Designing an antibody Fv against a Bacteroidota carrier domain

The target is a carrier domain-containing protein from a Bacteroidota bacterium: MDKREIREFVVGLLKEKLLLFDISGDELNDKFDLVKSGLLDSMAFIDLIAETEEKYEIEIDFEKLADSPGFSTMGGLISFIINA

The starting antibody Fv is: VH: EVQLVESGGGLVQPGGSLRLSCSASGFTLSKSAMHWVRQVPGKGLVWISFTFNTPSKKAYADSVRGRFIISRDNAKNTLYLEMNNLRGEDTAVYYCARRGSGSPDWGQGTLVTVSS VL: DIQLTQSPDSLAVSLGERATINCKSSQSLAFTLRDKDPLNWYQQRPGQPPRLLIHWASERASGVPDRFSGSGFGTDFTLTITSLQAEDVAIYYCQQEDIIRMTFGQGTKLEIK

The two are predicted to dock like this:
Amino acid sequence: MDKREIREFVVGLLKEKLLLFDISGDELNDKFDLVKSGLLDSMAFIDLIAETEEKYEIEIDFEKLADSPGFSTMGGLISFIINA
Amino acid sequence: EVQLVESGGGLVQPGGSLRLSCSASGFTLSKSAMHWVRQVPGKGLVWISFTFNTPSKKAYADSVRGRFIISRDNAKNTLYLEMNNLRGEDTAVYYCARRGSGSPDWGQGTLVTVSS
Amino acid sequence: DIQLTQSPDSLAVSLGERATINCKSSQSLAFTLRDKDPLNWYQQRPGQPPRLLIHWASERASGVPDRFSGSGFGTDFTLTITSLQAEDVAIYYCQQEDIIRMTFGQGTKLEIK
Repeated sequence: MDKREIREFVVGLLKEKLLLFDISGDELNDKFDLVKSGLLDSMAFIDLIAETEEKYEIEIDFEKLADSPGFSTMGGLISFIINA
Repeated sequence: EVQLVESGGGLVQPGGSLRLSCSASGFTLSKSAMHWVRQVPGKGLVWISFTFNTPSKKAYADSVRGRFIISRDNAKNTLYLEMNNLRGEDTAVYYCARRGSGSPDWGQGTLVTVSS
Repeated sequence: DIQLTQSPDSLAVSLGERATINCKSSQSLAFTLRDKDPLNWYQQRPGQPPRLLIHWASERASGVPDRFSGSGFGTDFTLTITSLQAEDVAIYYCQQEDIIRMTFGQGTKLEIK
């Protein structure tokens, strides 16, 4: 899996939210926290995880996810998708 | 209308096992994030476990990890908590809760008493 | 992992008076994109499950009387009950939704003086 491709897919899923907050997809760098920023509430983040799991036919371990600092950042999410 | 009904509580000896059920109506359990939360009589609410959509989407509080197993039967629209190697500190009212966008739904609770 | 600490542990307030309950988070809950923090308040009357009173730090849930209000941001949050009624005797909890876990304060017992 290509990190750039994964980022583009995730940004595509967030298109409506990004438009609502007037945020460019380029602003979603690896340190941008999707939940702590307020872009997504916690359920929206969980739904995002489910959509990436379906797209890439992977299964993300939620106990590992929950214990990882920064897991709700763009970089953290992409890392979990690649290493799944 | 959303309803959650817990059952299966009771008296059990230390080291014993018990399985709690949470029967759901008014929504599809397999599409919901679900929690177990417990409350020791006279004490506060403590989160225990979470599940969502697939078996790998589970999480546990440290105090129950390795002893408790959250699961569900989607055909019966029922959530379960299998509790093993029970201890006195597990004595509590156990609630199931459906995660909502800022407004979770709660059951009425079922009492588990762990006593010799 | 976020911890929530409430104060006081209990209080007694006369009917018709004001009750104030504080909740302090070990980490900031402030959003950069929103001015509403993900901090909720619950009421639990004896023998009943918890009932949501306030969500997003300051928004009353459906059916909650105007005498209940929430305020605060970041690490410090307050639940205020004005014109205290006998039916308000309960334990009150602040609660923060982590993405997977739920974190509760230890609770504050409110009694009529």

Binder residues are marked HC (heavy chain) or LC (light chain) and numbered sequentially along each chain; unmarked residues are the target's. The site spans a loop from Val35 to Leu39, a helix bearing Met43 and Ile46, and another bearing Phe62 and Ala66, with acidic residues around the edge.

Nothing here is measured in a laboratory: all structures and outcomes are computed. Each trial modifies the incumbent, the best design so far, and is compared with it.

1. What happens with leucine in place of HC Arg99 and phenylalanine in place of LC Leu33? The arginine hydrogen-bonds to Ser42 and touches Met43; the leucine nestles against Phe21, Ile23, Ser37 and Leu39. The variant scores below the incumbent, which is still the starting design. Its placement is too uncertain for contacts to explain why.

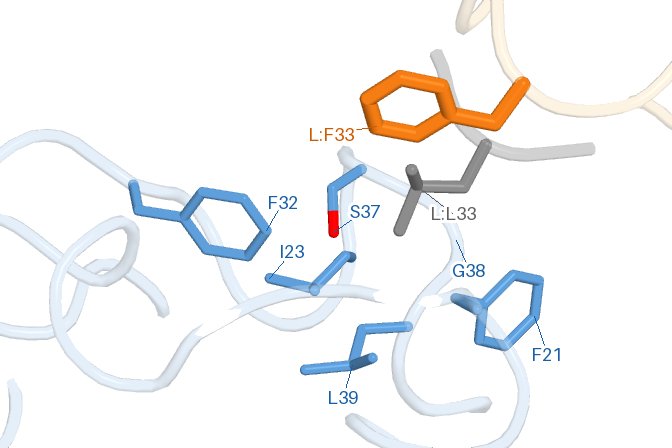
Phenylalanine (new, orange) in place of LC Leu33 (old, gray), overlaid on the earlier pose, with target Phe21, Ile23 and Leu39 in blue. Only one of the repeated predictions is pictured each time, with dashes for its possible hydrogen bonds; the description keeps to bonds found in a majority of the models.

2. Suppose phenylalanine in place of LC Leu33 comes instead with lysine in place of LC Arg34 and threonine in place of HC Lys58? Arg34 rests on Phe21 and Gly38 and hydrogen-bonds to the Gly38 and Leu39 backbone; Lys58 only grazes Phe62 and Glu63. These changes are predicted to weaken binding. The ring reaches Phe32 but leaves Leu39, and the new lysine keeps only the Gly38 contact. Arginine's branched tip may bridge backbone carbonyls that lysine cannot.

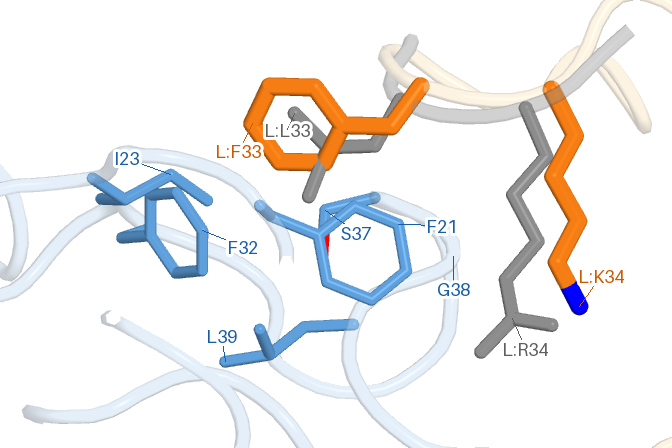
Phenylalanine at LC 33 and lysine at LC 34, beside Phe21, Gly38 and Leu39.

3. What about aspartate in place of LC Leu33, lysine in place of LC Arg34 and phenylalanine in place of LC Ile100? The first two grip the target loop, while Ile100, in CDR-L3, lies against Phe62 and Ala66. This design scores far below the incumbent, with no reliable binding geometry. A charge in Leu33's greasy niche is a plausible cost, but the changes cannot be judged separately.

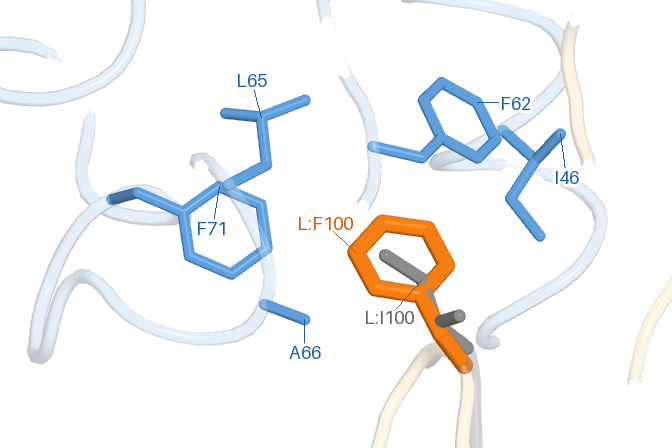
Phenylalanine in place of LC Ile100, near Phe62, Ala66 and Phe71.

4. How do tyrosine in place of HC Phe50, arginine in place of LC Phe31 and leucine in place of LC Arg101 fare? Phe50 touches Ile46 and Phe62, Phe31 covers Lys36 through Gly38, and Arg101 forms a salt bridge with Asp67. Predicted binding is about unchanged, and the incumbent stays. The tyrosine loses Ile46 and the salt bridge disappears, while the new arginine and LC Asp98 gain hydrogen bonds to the Val35 backbone and Ser42, respectively. Gains and losses may cancel.

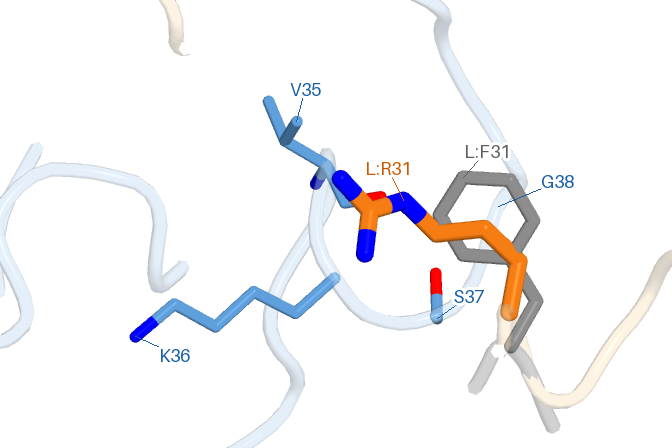
Arginine in place of LC Phe31, alongside Val35 through Gly38.

5. What follows from aspartate in place of HC Phe52, glycine in place of HC Asn53 and valine in place of LC Leu33? In CDR-H2, Phe52 leans on Ile46 and Asn53 brushes Ala50; Leu33 sits by Phe21 and Ile23. The variant is predicted to bind much more weakly, and its position on the target is unresolved. Shrinking two hydrophobic contact residues, and charging one, could be responsible.

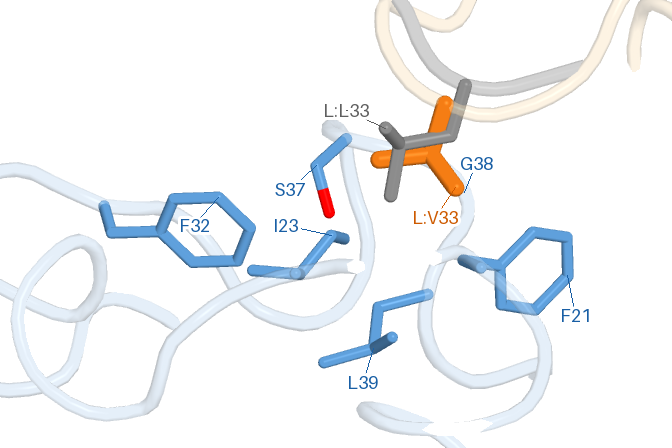
Valine in place of LC Leu33, near Phe21, Ile23 and Leu39.

6. What is the effect of leucine in place of LC Phe31 and phenylalanine in place of LC Ile100? The old residues touch Lys36 through Gly38, and Phe62 and Ala66, respectively. The pair is predicted to strengthen binding, and both changes enter the new incumbent. Leucine preserves the loop contacts, while the ring at LC 100 adds Phe71, perhaps filling the hydrophobic patch better. That ring also appears in trial 3, where its companions probably outweigh any benefit.

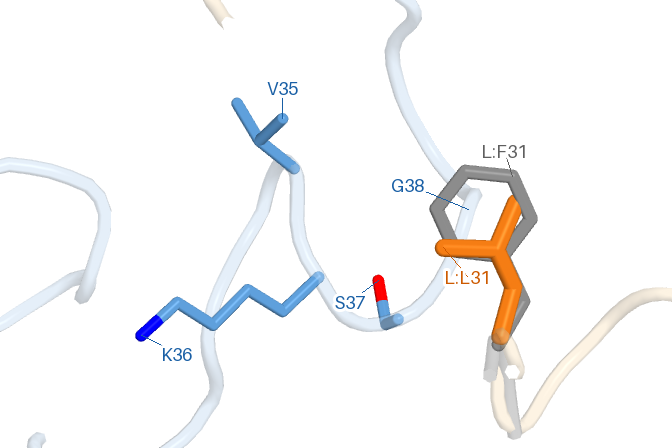
Leucine in place of LC Phe31, beside Lys36, Ser37 and Gly38.

7. Where do phenylalanine in place of HC Lys57 and asparagine in place of LC Thr32 lead? Lys57 pairs with Glu53 and lies against Phe62; Thr32 makes a backbone-to-backbone hydrogen bond with Ser37. The result scores below the incumbent. That backbone bond survives and the ring touches Phe62 and Glu63, but the salt bridge is gone, as are HC Ser56's bonds to Glu59 and Phe62. This acidic edge probably prefers a positive charge.

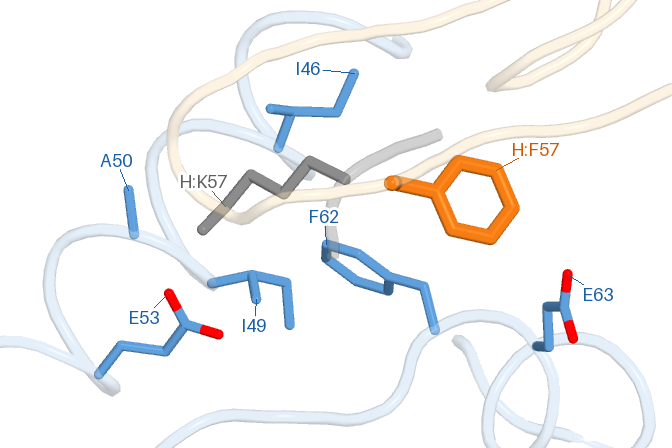
Phenylalanine in place of HC Lys57, near Glu53, Phe62 and Glu63.

8. What comes of aspartate in place of LC Leu31 and leucine in place of LC Phe100? Leu31 covers Lys36 through Gly38, and Phe100 meets Phe62, Ala66 and Phe71. Binding is predicted to be far weaker. The aspartate hardly reaches the loop, despite nearby Lys36, and the new leucine trades Phe71 for Ile46. Poorer packing at both positions is the likely cause.

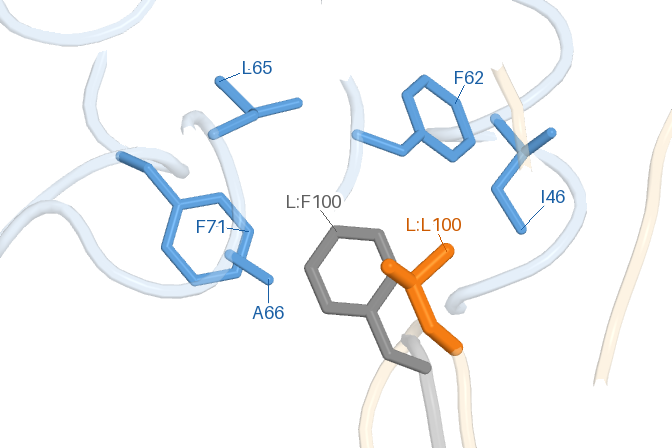
Leucine in place of LC Phe100, among Ile46, Phe62, Ala66 and Phe71.

9. And tryptophan in place of HC Phe52, arginine in place of HC Ser56 and lysine in place of LC Leu31? Phe52 now touches Met43 and Ile46, Ser56 hydrogen-bonds to Glu59, Ile60 and Phe62, and Leu31 lies along the loop. The combination scores below the incumbent. Tryptophan gives up Met43 for Ala50 and Phe62, arginine exchanges the Glu59 and Ile60 bonds for a salt bridge with Asp61, and lysine adds a bond to the Val35 backbone. With gains alongside losses, the contacts offer no clear explanation.

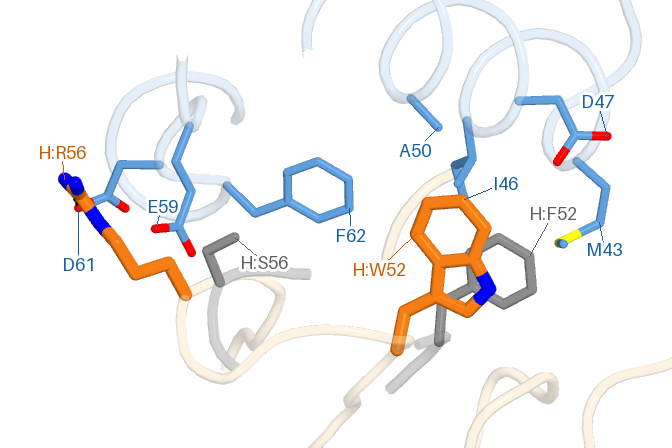
Arginine at HC 56 and tryptophan at HC 52, near Met43, Ile46, Glu59 and Asp61.

10. How does the design respond to lysine in place of HC Phe50 and glycine in place of LC Thr32? Phe50 sits against Ile46 and Phe62, and Thr32 holds Ser37 backbone to backbone. It is predicted to bind more weakly. Glycine retains that bond, but lysine finds no lasting partner, HC Ala33 leaves Met43 and HC Ser56 leaves Glu59. A charge probably suits this nonpolar surface poorly, and glycine may loosen CDR-L1.

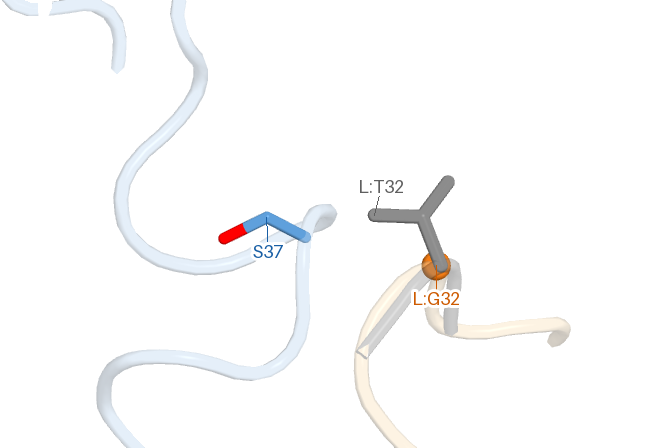
Glycine in place of LC Thr32, next to Ser37.

11. What about lysine in place of LC Arg34, glutamate in place of LC Asp98 and leucine in place of LC Phe100? Arg34 touches Phe21 and bonds to the Gly38 backbone, Asp98's backbone bonds to Ser42, and Phe100 meets Phe62, Ala66 and Phe71. The incumbent scores above this variant. Both hydrogen bonds vanish, and leucine again misses Phe71. Even substitutions that conserve charge or hydrophobicity seem able to spoil a fit.

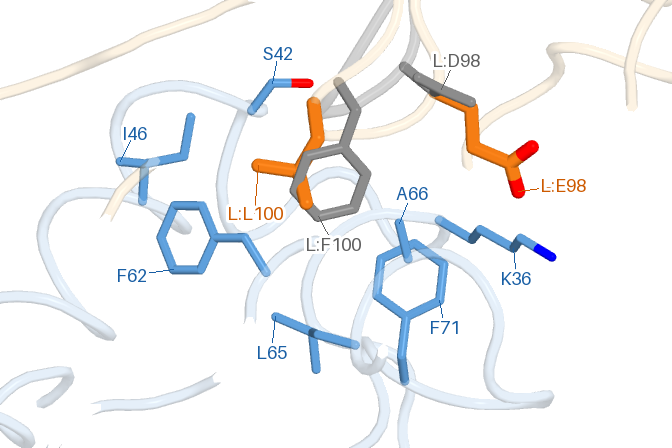
Leucine at LC 100 and glutamate at LC 98, near Ser42, Phe62 and Phe71.

12. What happens with lysine in place of HC Arg99 and tryptophan in place of LC Leu31? Arg99, in CDR-H3, rests on Met43, and Leu31 on Lys36 through Gly38. The changes are predicted to weaken binding sharply. Lysine has no persistent contact, while tryptophan touches the same residues as leucine. The bulky ring may fit awkwardly, but the contacts do not account for so large a drop.

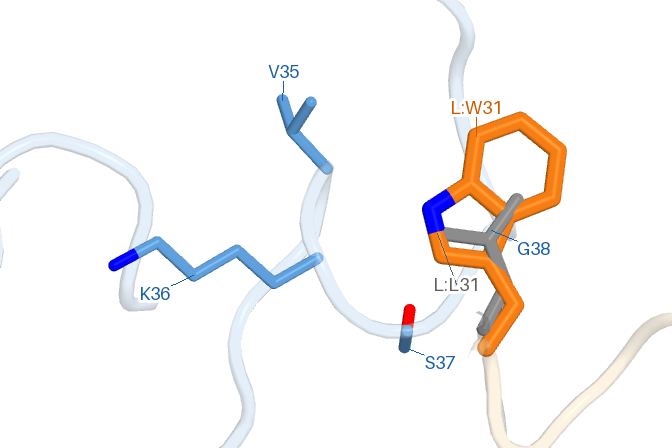
Tryptophan in place of LC Leu31, beside Lys36, Ser37 and Gly38.

13. How do tyrosine in place of HC Phe52, asparagine in place of HC Arg99 and leucine in place of LC Asp98 compare? Phe52 touches Met43 and Ile46, Arg99 touches Met43, and Asp98's backbone bonds to Ser42. This variant scores above the incumbent and replaces it. Tyrosine keeps the ring's packing and hydrogen-bonds to Asp47, as HC Asn53 now does too. Leucine contacts Lys36, although Asn99 only skims Met43 and HC Ser56 loses contacts. A hydroxyl reaching an acid beside the hydrophobic patch plausibly helps, though no change is tested alone.

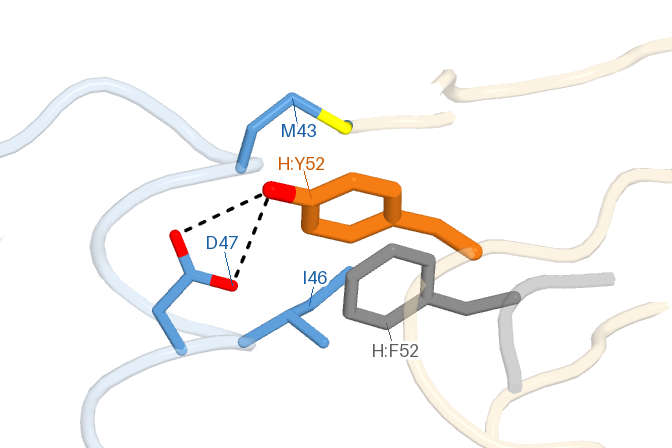
Tyrosine in place of HC Phe52, with Met43, Ile46 and Asp47.

14. What results from glutamate in place of HC Lys57 and aspartate in place of LC Leu31? Lys57 now lies across Ile46, Ile49 and Phe62 while pairing with Glu53; Leu31 covers the loop. The design scores far below the incumbent. Glutamate puts a negative charge beside Glu53, HC Asn53 loses its Asp47 bond, and aspartate again scarcely meets the loop. Repulsion and lost packing probably add up.

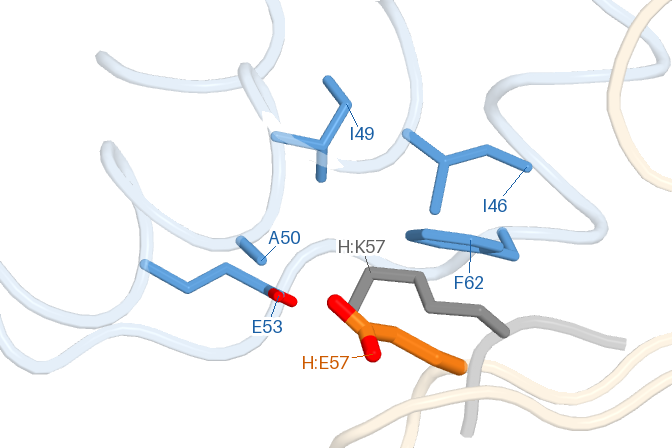
Glutamate in place of HC Lys57, near Ile46, Glu53 and Phe62.

15. Suppose the changes are phenylalanine in place of LC Ala30, isoleucine in place of LC Thr32 and lysine in place of LC Arg101? Ala30 grazes Lys36, Thr32 bonds to the Ser37 backbone, and Arg101 pairs with Asp67. The variant is predicted to bind more tightly and becomes the incumbent. Isoleucine keeps the backbone bond and adds packing against Ser37, LC Gln27 bonds to Lys36, and LC Leu33 reaches Gly38. Phenylalanine and lysine make only glancing contact, so a snugger CDR-L1 may outweigh the lost salt bridge.

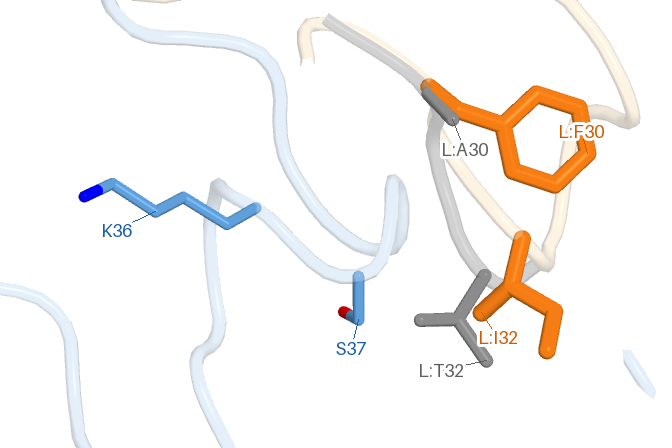
Isoleucine at LC 32 and phenylalanine at LC 30, by Lys36 and Ser37.

16. What is the effect of lysine in place of HC Asn53 and leucine in place of LC Ile99? Asn53 hydrogen-bonds to Asp47, while Ile99 now only brushes Lys36, Ser42 and Phe71. The variant scores about level with the incumbent, which stays. Lysine forms a salt bridge with Asp47 and leucine remains marginal, but the backbones of LC Leu98 and LC Phe100 lose their bonds to Ser42, possibly offsetting any gain.

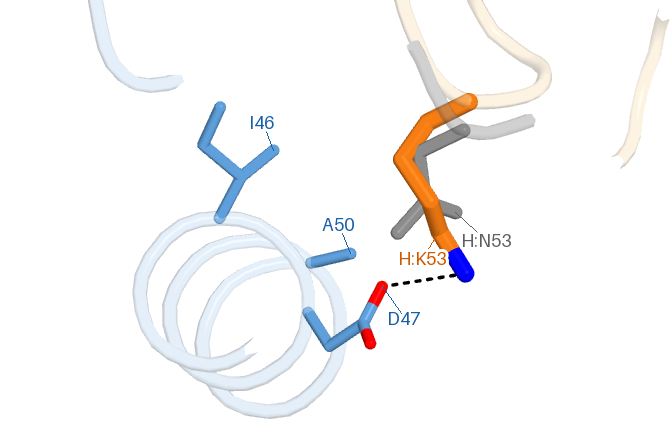
Lysine in place of HC Asn53, near Ile46, Asp47 and Ala50.

The best design carries the changes from trials 6, 13 and 15 and scores far above the start, with a confidently predicted interface: VH: EVQLVESGGGLVQPGGSLRLSCSASGFTLSKSAMHWVRQVPGKGLVWISFTYNTPSKKAYADSVRGRFIISRDNAKNTLYLEMNNLRGEDTAVYYCARNGSGSPDWGQGTLVTVSS VL: DIQLTQSPDSLAVSLGERATINCKSSQSLFLILRDKDPLNWYQQRPGQPPRLLIHWASERASGVPDRFSGSGFGTDFTLTITSLQAEDVAIYYCQQELIFKMTFGQGTKLEIK

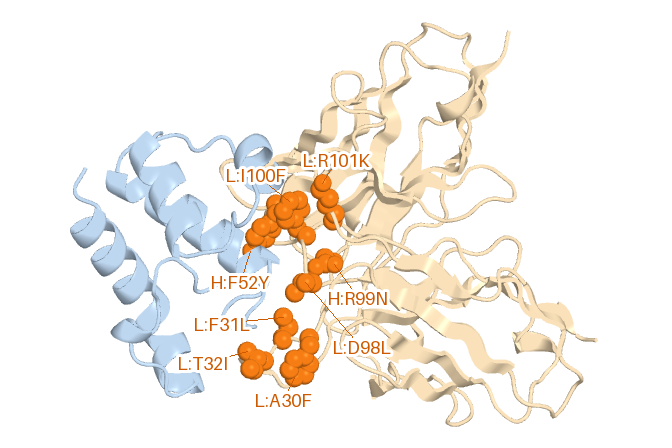
The final complex, target pale blue and binder pale orange, with side chains that differ from the start as orange spheres.

What does this target want from a binder? Because the changes come in groups, each preference is an inference. Along the target loop, the predictions favor leucine at LC 31, isoleucine at LC 32, leucine at LC 33 against Phe21, Ile23 and Leu39, and arginine at LC 34 bonding to the backbone. Over the helices they favor aromatic rings: phenylalanine at HC 50 on Ile46 and Phe62, phenylalanine at LC 100 reaching Phe71, and tyrosine at HC 52 covering Met43 and Ile46 while bonding to Asp47. At the acidic edge they favor a hydrogen-bond donor at HC 53 and lysine at HC 57 facing Glu53, with HC Arg65 pairing with Glu63 and Asp67. The salt bridge from LC 101 appears dispensable.

The predictions argue against acids at LC 31, LC 33, HC 52 or HC 57, lysine at HC 50 or LC 34, tryptophan at LC 31, leucine at LC 100, and resizing LC Leu33.